Engineer: The site on this bacterial glutaredoxin mixes exposed phenylalanines with charged side chains, so a nanobody has to cover greasy rings while accommodating their polar neighbours.

The target is: MELVFVTREGCGLCEKAERALWALGVPYLRRDVDRDPELFARYTFRVPVLLWGEEVLLEGAFGERELVEVAARLGGGTWTR

The starting nanobody is: DVQLVESGGGLVQPGGSLRLSCVASGFNVSKYVMGWVRQAPGKGLEWVSEIDPDGDTNYADSVKGRFAISRDNAKNTLYLQMNRLKPEDTAVYYCARGEHEGGMNFYAGQGTQVTVSS

In silico complex, binder last:
Amino acid sequence: MELVFVTREGCGLCEKAERALWALGVPYLRRDVDRDPELFARYTFRVPVLLWGEEVLLEGAFGERELVEVAARLGGGTWTR
Amino acid sequence: DVQLVESGGGLVQPGGSLRLSCVASGFNVSKYVMGWVRQAPGKGLEWVSEIDPDGDTNYADSVKGRFAISRDNAKNTLYLQMNRLKPEDTAVYYCARGEHEGGMNFYAGQGTQVTVSS
């Protein structure tokens, strides 16, 4: 099961969230909400969205702090597993 | 019940302007992410613009600088000002409410046709 980052081209919040993922070395699959009808139906007004399977871990405005907090709640100290 | 009724579409020459309106009932537009999506002939849905409860707006790259989304909370109405229209903007335009509850993630009205043709 992999982290999925649902994003849209030209989205400022999406760019900020993705920079935070890079800064922390979080492995993820990147998916464009506008190129997948199922993602569009679910997430077009919610991007950016970080998914673990079908669970939404974070959405909207998030950065490094929110990512660290989610990792702690999931029982890990790091995303690089 | 939730209803979204779009209006203001029509036939316009390239370079022209239109203002679309969307009257909402059954909920307050100020409490939801509201937006516009469009469907060109023979194509899938395309996200156009949105405005969140805080009033922050966002636009597809293809319409940035030409379209402006706004709302009037007293009239429970969403607007899309469309300037410098191009033939590529020809589509049925739908007003949409974002959902955060499972299943469907937006609710849309019946649409209004915009045709940009010389």

Where do they meet?

Analyst: All structures and outcomes here are computed predictions, not laboratory measurements. Numbering runs sequentially along each chain, without an antibody scheme. Binder V33, V37, W47, E50, A96 and F106 surround target F45, in a loop. Binder L45, W47 and F106 cover target F40, in a helix.

Engineer: What does N105→K + F106→M do?

Analyst: Both sit in the binder's third binding loop, CDR3. N105 lies against target A41 and R42, hydrogen bonding to their backbones, while F106 contacts target F40, T44 and F45. The variant is predicted to bind worse than the start. It has no reliable pose, and the pair cannot separate added charge from the lost ring.

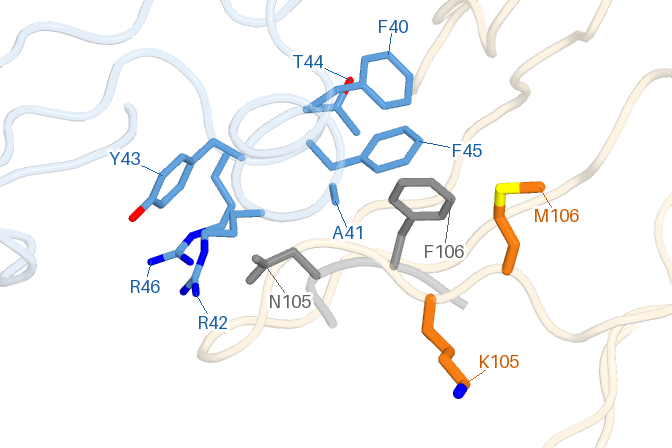
N105→K + F106→M is overlaid on the earlier pose near target F40, A41, R42 and F45, with old side chains gray, new ones orange and target residues blue. Throughout, dashed lines are the polar contacts of just the one model drawn; some don't hold up in repeat predictions, and the text doesn't count them.

Engineer: And G35→L + M104→L?

Analyst: Binder G35 grazes target F45, and binder M104 grazes target A41. Predicted affinity decreases. The new placement is uncertain, though leucine may need more room than the glycine site offers.

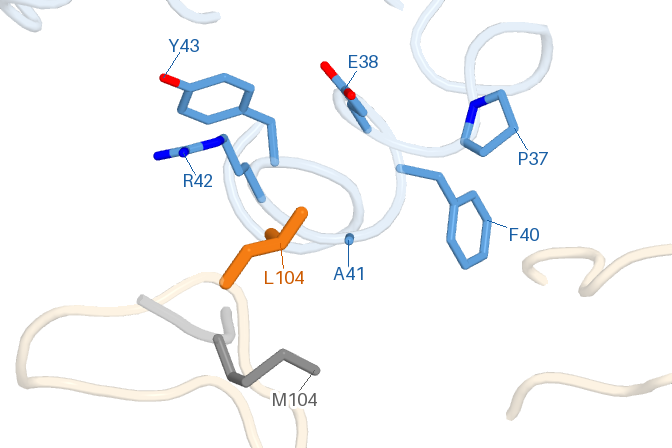
M104→L is overlaid on the earlier pose beside target F40, A41 and R42.

Engineer: What about N105→R?

Analyst: This replaces the asparagine that bonds to the backbone of target A41 and R42, and it is predicted to be harmful. No dependable pose emerges, but a positive charge could be unwelcome beside target R42 and R46.

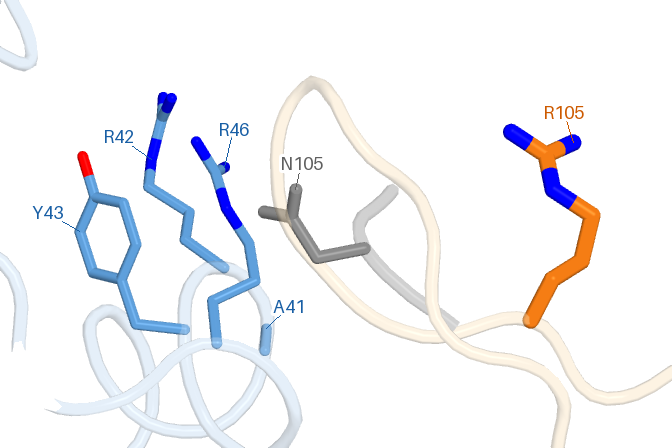
N105→R is overlaid on the earlier pose near target A41, R42 and R46.

Engineer: How does G35→A + G98→M fare?

Analyst: Both binder glycines lie at the fringe of target F45. The variant is inferior by the score, with its contacts unresolved. Added bulk may crowd the target ring, although neither substitution is isolated.

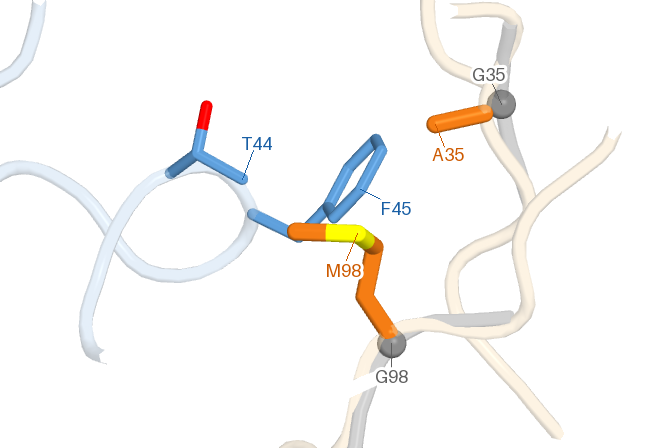
G35→A + G98→M is overlaid on the earlier pose by target T44 and F45.

Engineer: What happens with E50→Y?

Analyst: Binder E50, at the start of CDR2, rests against target F45. Tyrosine is predicted to impair binding. Its position is unclear, but another ring may be too large for this wall of the pocket.

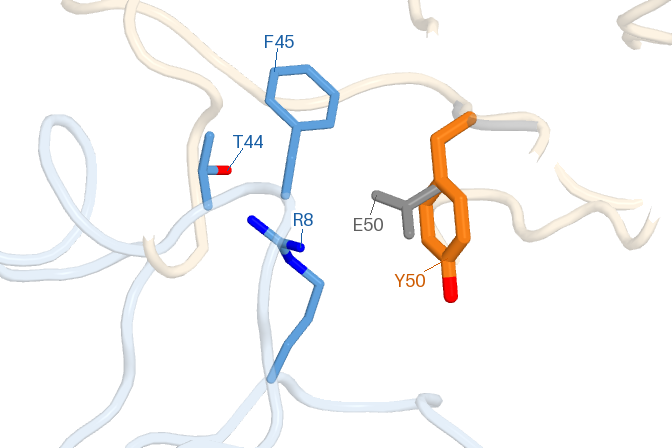
E50→Y is overlaid on the earlier pose near target R8, T44 and F45.

Engineer: And N58→S + G98→A?

Analyst: Binder N58 brushes target G10 and C11, and binder G98 brushes target F45. The pair is predicted to be harmless but brings no gain, so the start remains the current lead. There is no trustworthy pose; small changes at marginal contacts may simply matter little.

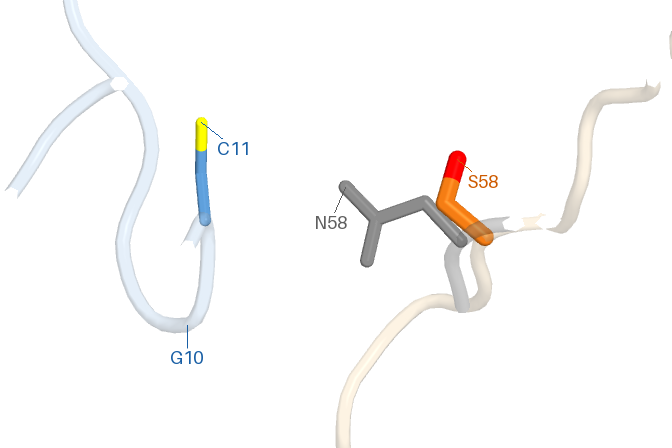
N58→S is shown with target G10 and C11.

Engineer: What does V33→F do?

Analyst: Binder V33, in CDR1, is another neighbour of target F45. The variant is predicted to bind worse. Its geometry is unsettled, but a compact side chain plausibly leaves the target ring space that phenylalanine would take.

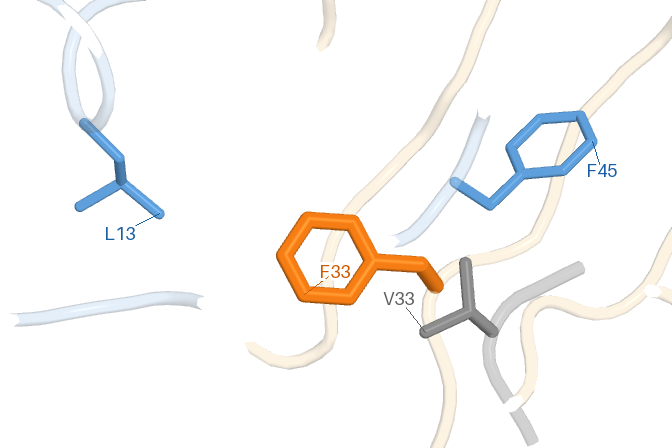
V33→F is shown with target L13 and F45.

Engineer: How about N105→D?

Analyst: The amide lying against target A41 and R42 becomes an acid of similar size. Predicted affinity is about unchanged, and the current lead stays. Aspartate only skims A41, without the hydrogen bonds. Attraction to nearby target arginines might offset that loss.

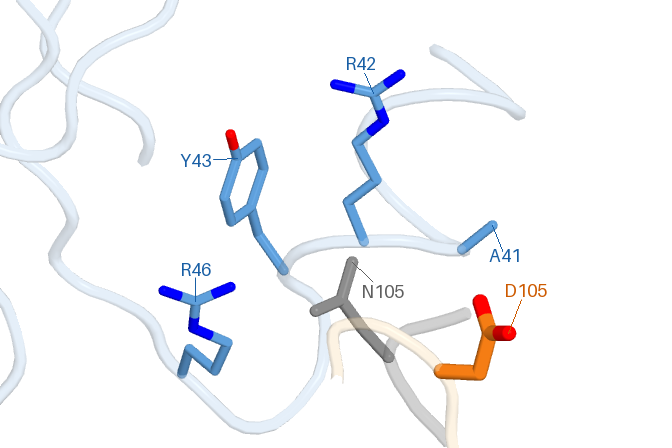
N105→D is shown near target A41, R42 and R46.

Engineer: And N105→K alone?

Analyst: The asparagine beside target A41 and R42 changes, this time with binder F106 intact. Lysine is predicted to be harmful. It cannot be placed reliably, but its agreement with arginine suggests charge repulsion.

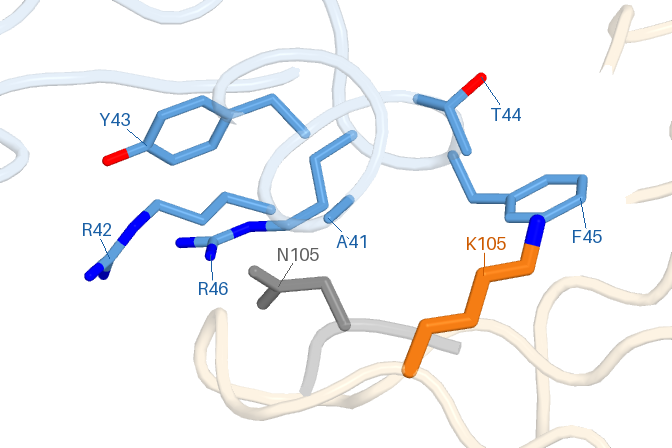
N105→K is overlaid on the earlier pose near target A41, R42, F45 and R46.

Engineer: What about N105→E?

Analyst: A longer acid replaces the same partner of target A41 and R42. The variant is level by the score and is not kept. Glutamate holds no lasting target contact. Since both acids are tolerated, charge seems a likelier problem for lysine and arginine than length alone.

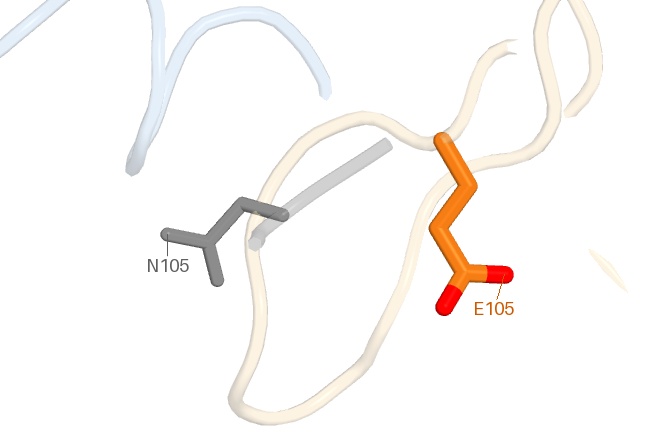
N105→E is shown with the old binder overlaid on the new pose and no target residue close enough to draw.

Engineer: What comes of F106→Y?

Analyst: This adds a hydroxyl to the binder ring that meets target F40, T44 and F45. It is predicted to improve binding, and the variant becomes the current lead. Y106 itself has no persistent contact, but binder N105 gains a hydrogen bond to the backbone of target A41 and contact with F45. The benefit may be indirect, through a shift of the loop.

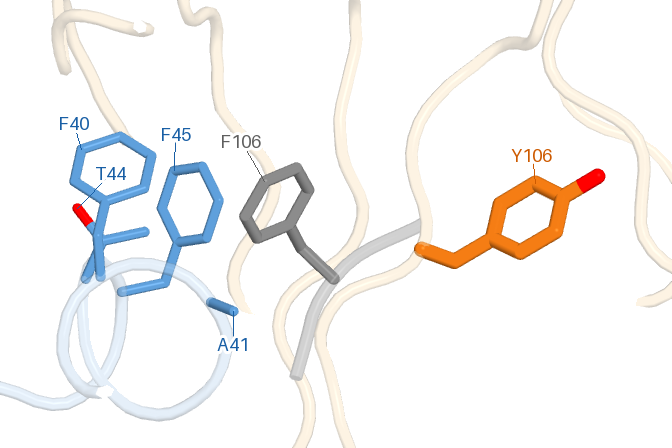
F106→Y is shown with target F40, A41, T44 and F45.

Engineer: On that background, what does H100→T do?

Analyst: Binder H100, in CDR3, leans on target R46. Predicted affinity decreases. Threonine bonds to R46 through its backbone, but binder N105 loses its backbone pairing with target A41 and its contact with F45. A change here appears to disturb the loop further along.

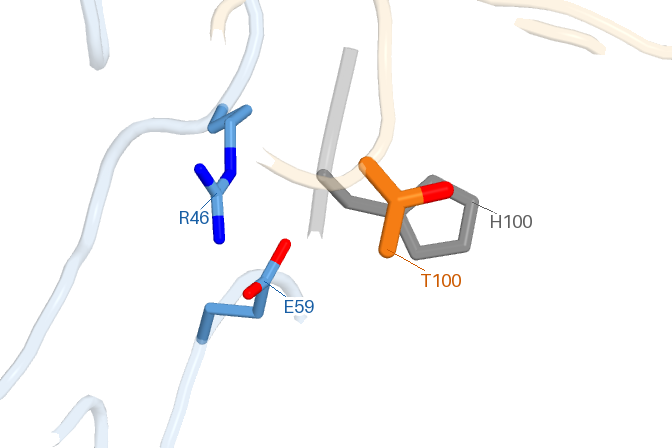
H100→T is shown with target R46 and E59.

Engineer: And N105→R with Y106 present?

Analyst: In the current lead, N105 bonds to the backbone of target A41 and touches F45. The variant is inferior by the score. Arginine finds no stable partner, although binder Y106 gains contact with F45. Lost bonds and repulsion from target arginines could both contribute.

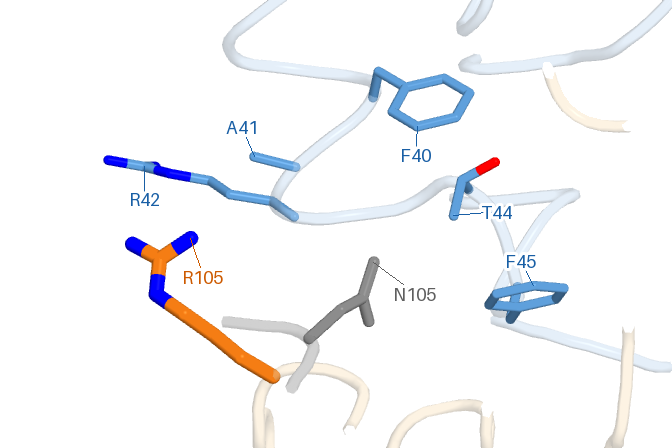
N105→R is shown near target F40, A41, R42 and F45.

Engineer: How does G102→A + Y107→L fare?

Analyst: Both are peripheral CDR3 residues: G102 lightly touches target R42 and R46, and Y107 skims target F40, A41, T44 and F45. The pair is predicted to be helpful and joins Y106 in the current lead. Neither new residue keeps a target contact. Instead, binder Y106 settles against F40 and takes over the backbone pairing with A41 from binder N105. N105 now rests against A41, giving up its hydrogen bonds there and its F45 contact. The loop seems to reseat, though neither substitution can take the credit alone.

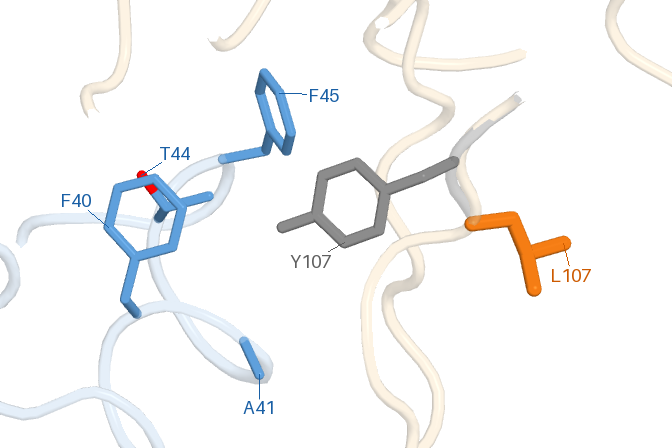
Y107→L is shown with target F40, A41, T44 and F45.

Engineer: What about M104→A?

Analyst: Binder M104 makes only glancing contact with target R42. Predicted affinity increases, and the substitution is carried forward. Alanine grazes target R42 and R46, while binder N105 gains a hydrogen bond to R42. Trimming a long, flexible side chain may let its neighbour approach the arginine.

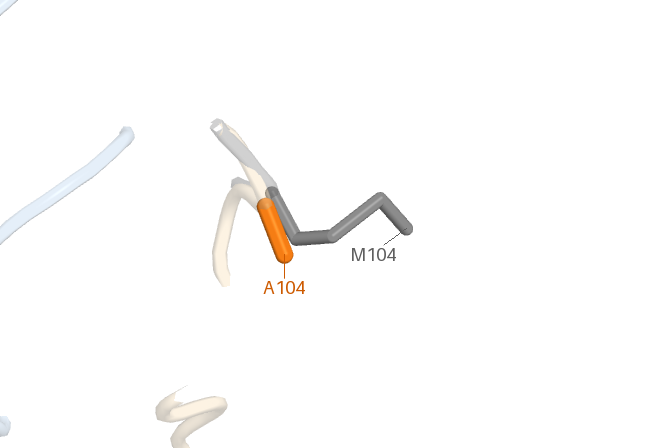
M104→A is shown with no target residue close enough to draw.

Engineer: And H100→T + Y106→F?

Analyst: Binder H100 now bonds through its backbone to target R46. Binder Y106 contacts target F40, A41, T44 and F45 and pairs with the A41 backbone. The variant is predicted to bind about equally well, so the current lead stands. Both replacements preserve those contacts, though binder N105 loses its bond to target R42. This suggests that the ring and backbone do most of the work at 106. The contacts do not explain why two residues that each fare worse in earlier backgrounds are tolerated together here.

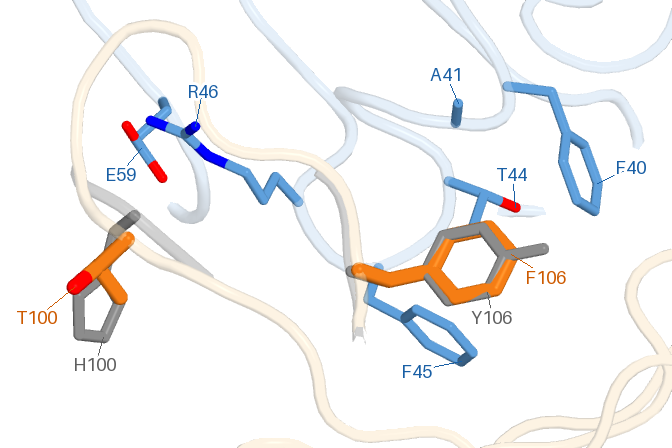
H100→T + Y106→F is shown with target F40, A41, F45 and R46.

Engineer: What does N105→G + Y106→H do?

Analyst: Binder N105 touches target A41 and bonds to R42, while binder Y106 spans target F40, A41, T44 and F45. The variant is predicted to bind far worse. Glycine makes no sustained contact, and histidine has only a bond to the A41 backbone and contact with F45. A smaller, more polar ring probably covers the hydrophobic patch poorly, and glycine may loosen the loop, but their shares cannot be separated.

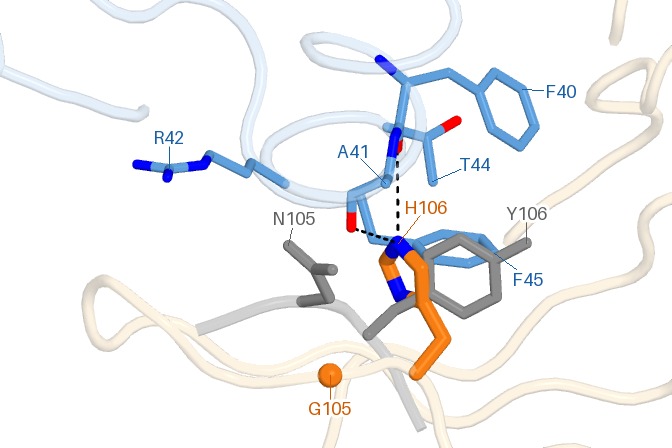
N105→G + Y106→H is shown with target F40, A41, R42, T44 and F45.

Engineer: Which design ranks highest overall?

Analyst: The one carrying G102→A + M104→A + F106→Y + Y107→L. It is predicted to bind far better than the start, with moderate confidence in the modelled interface.

Its sequence is: DVQLVESGGGLVQPGGSLRLSCVASGFNVSKYVMGWVRQAPGKGLEWVSEIDPDGDTNYADSVKGRFAISRDNAKNTLYLQMNRLKPEDTAVYYCARGEHEAGANYLAGQGTQVTVSS

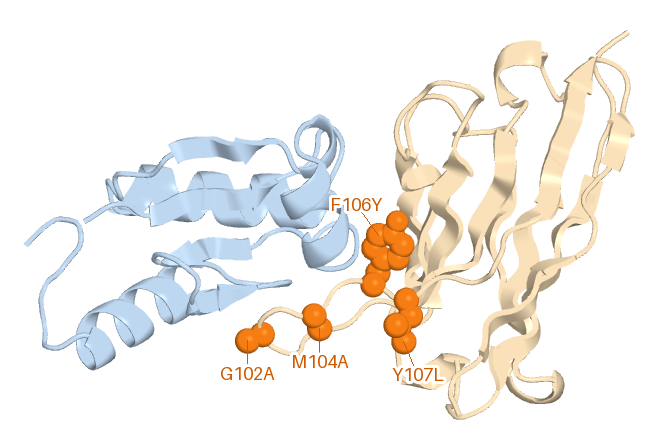
The final complex shows the target in pale blue and the binder in pale orange, with side chains that differ from the start as orange spheres.

Engineer: So what does this target want from a binder?

Analyst: The predictions favor a snug enclosure for its two phenylalanines. Binder V33, V37, W47, E50 and A96 surround target F45, while binder V37, L45 and W47 cover target F40. Binder position 106 bridges both rings and pairs with the backbone of target A41. Tyrosine suits it, and phenylalanine can make the same contacts.

At the polar edge, the backbones of binder E99 and H100 bond to target R46, and binder N105 bonds to target R42. Asparagine is favored at 105, with acids tolerated in the starting background. Alanine is preferred to methionine at 104, and A102 with L107 helps as a pair, apparently by positioning the loop.

The predictions disfavor positive charge at binder 105, aromatic rings at 33 or 50, and especially glycine at 105 combined with histidine at 106. Enlarging binder G35 also looks risky, though that evidence comes only from paired substitutions.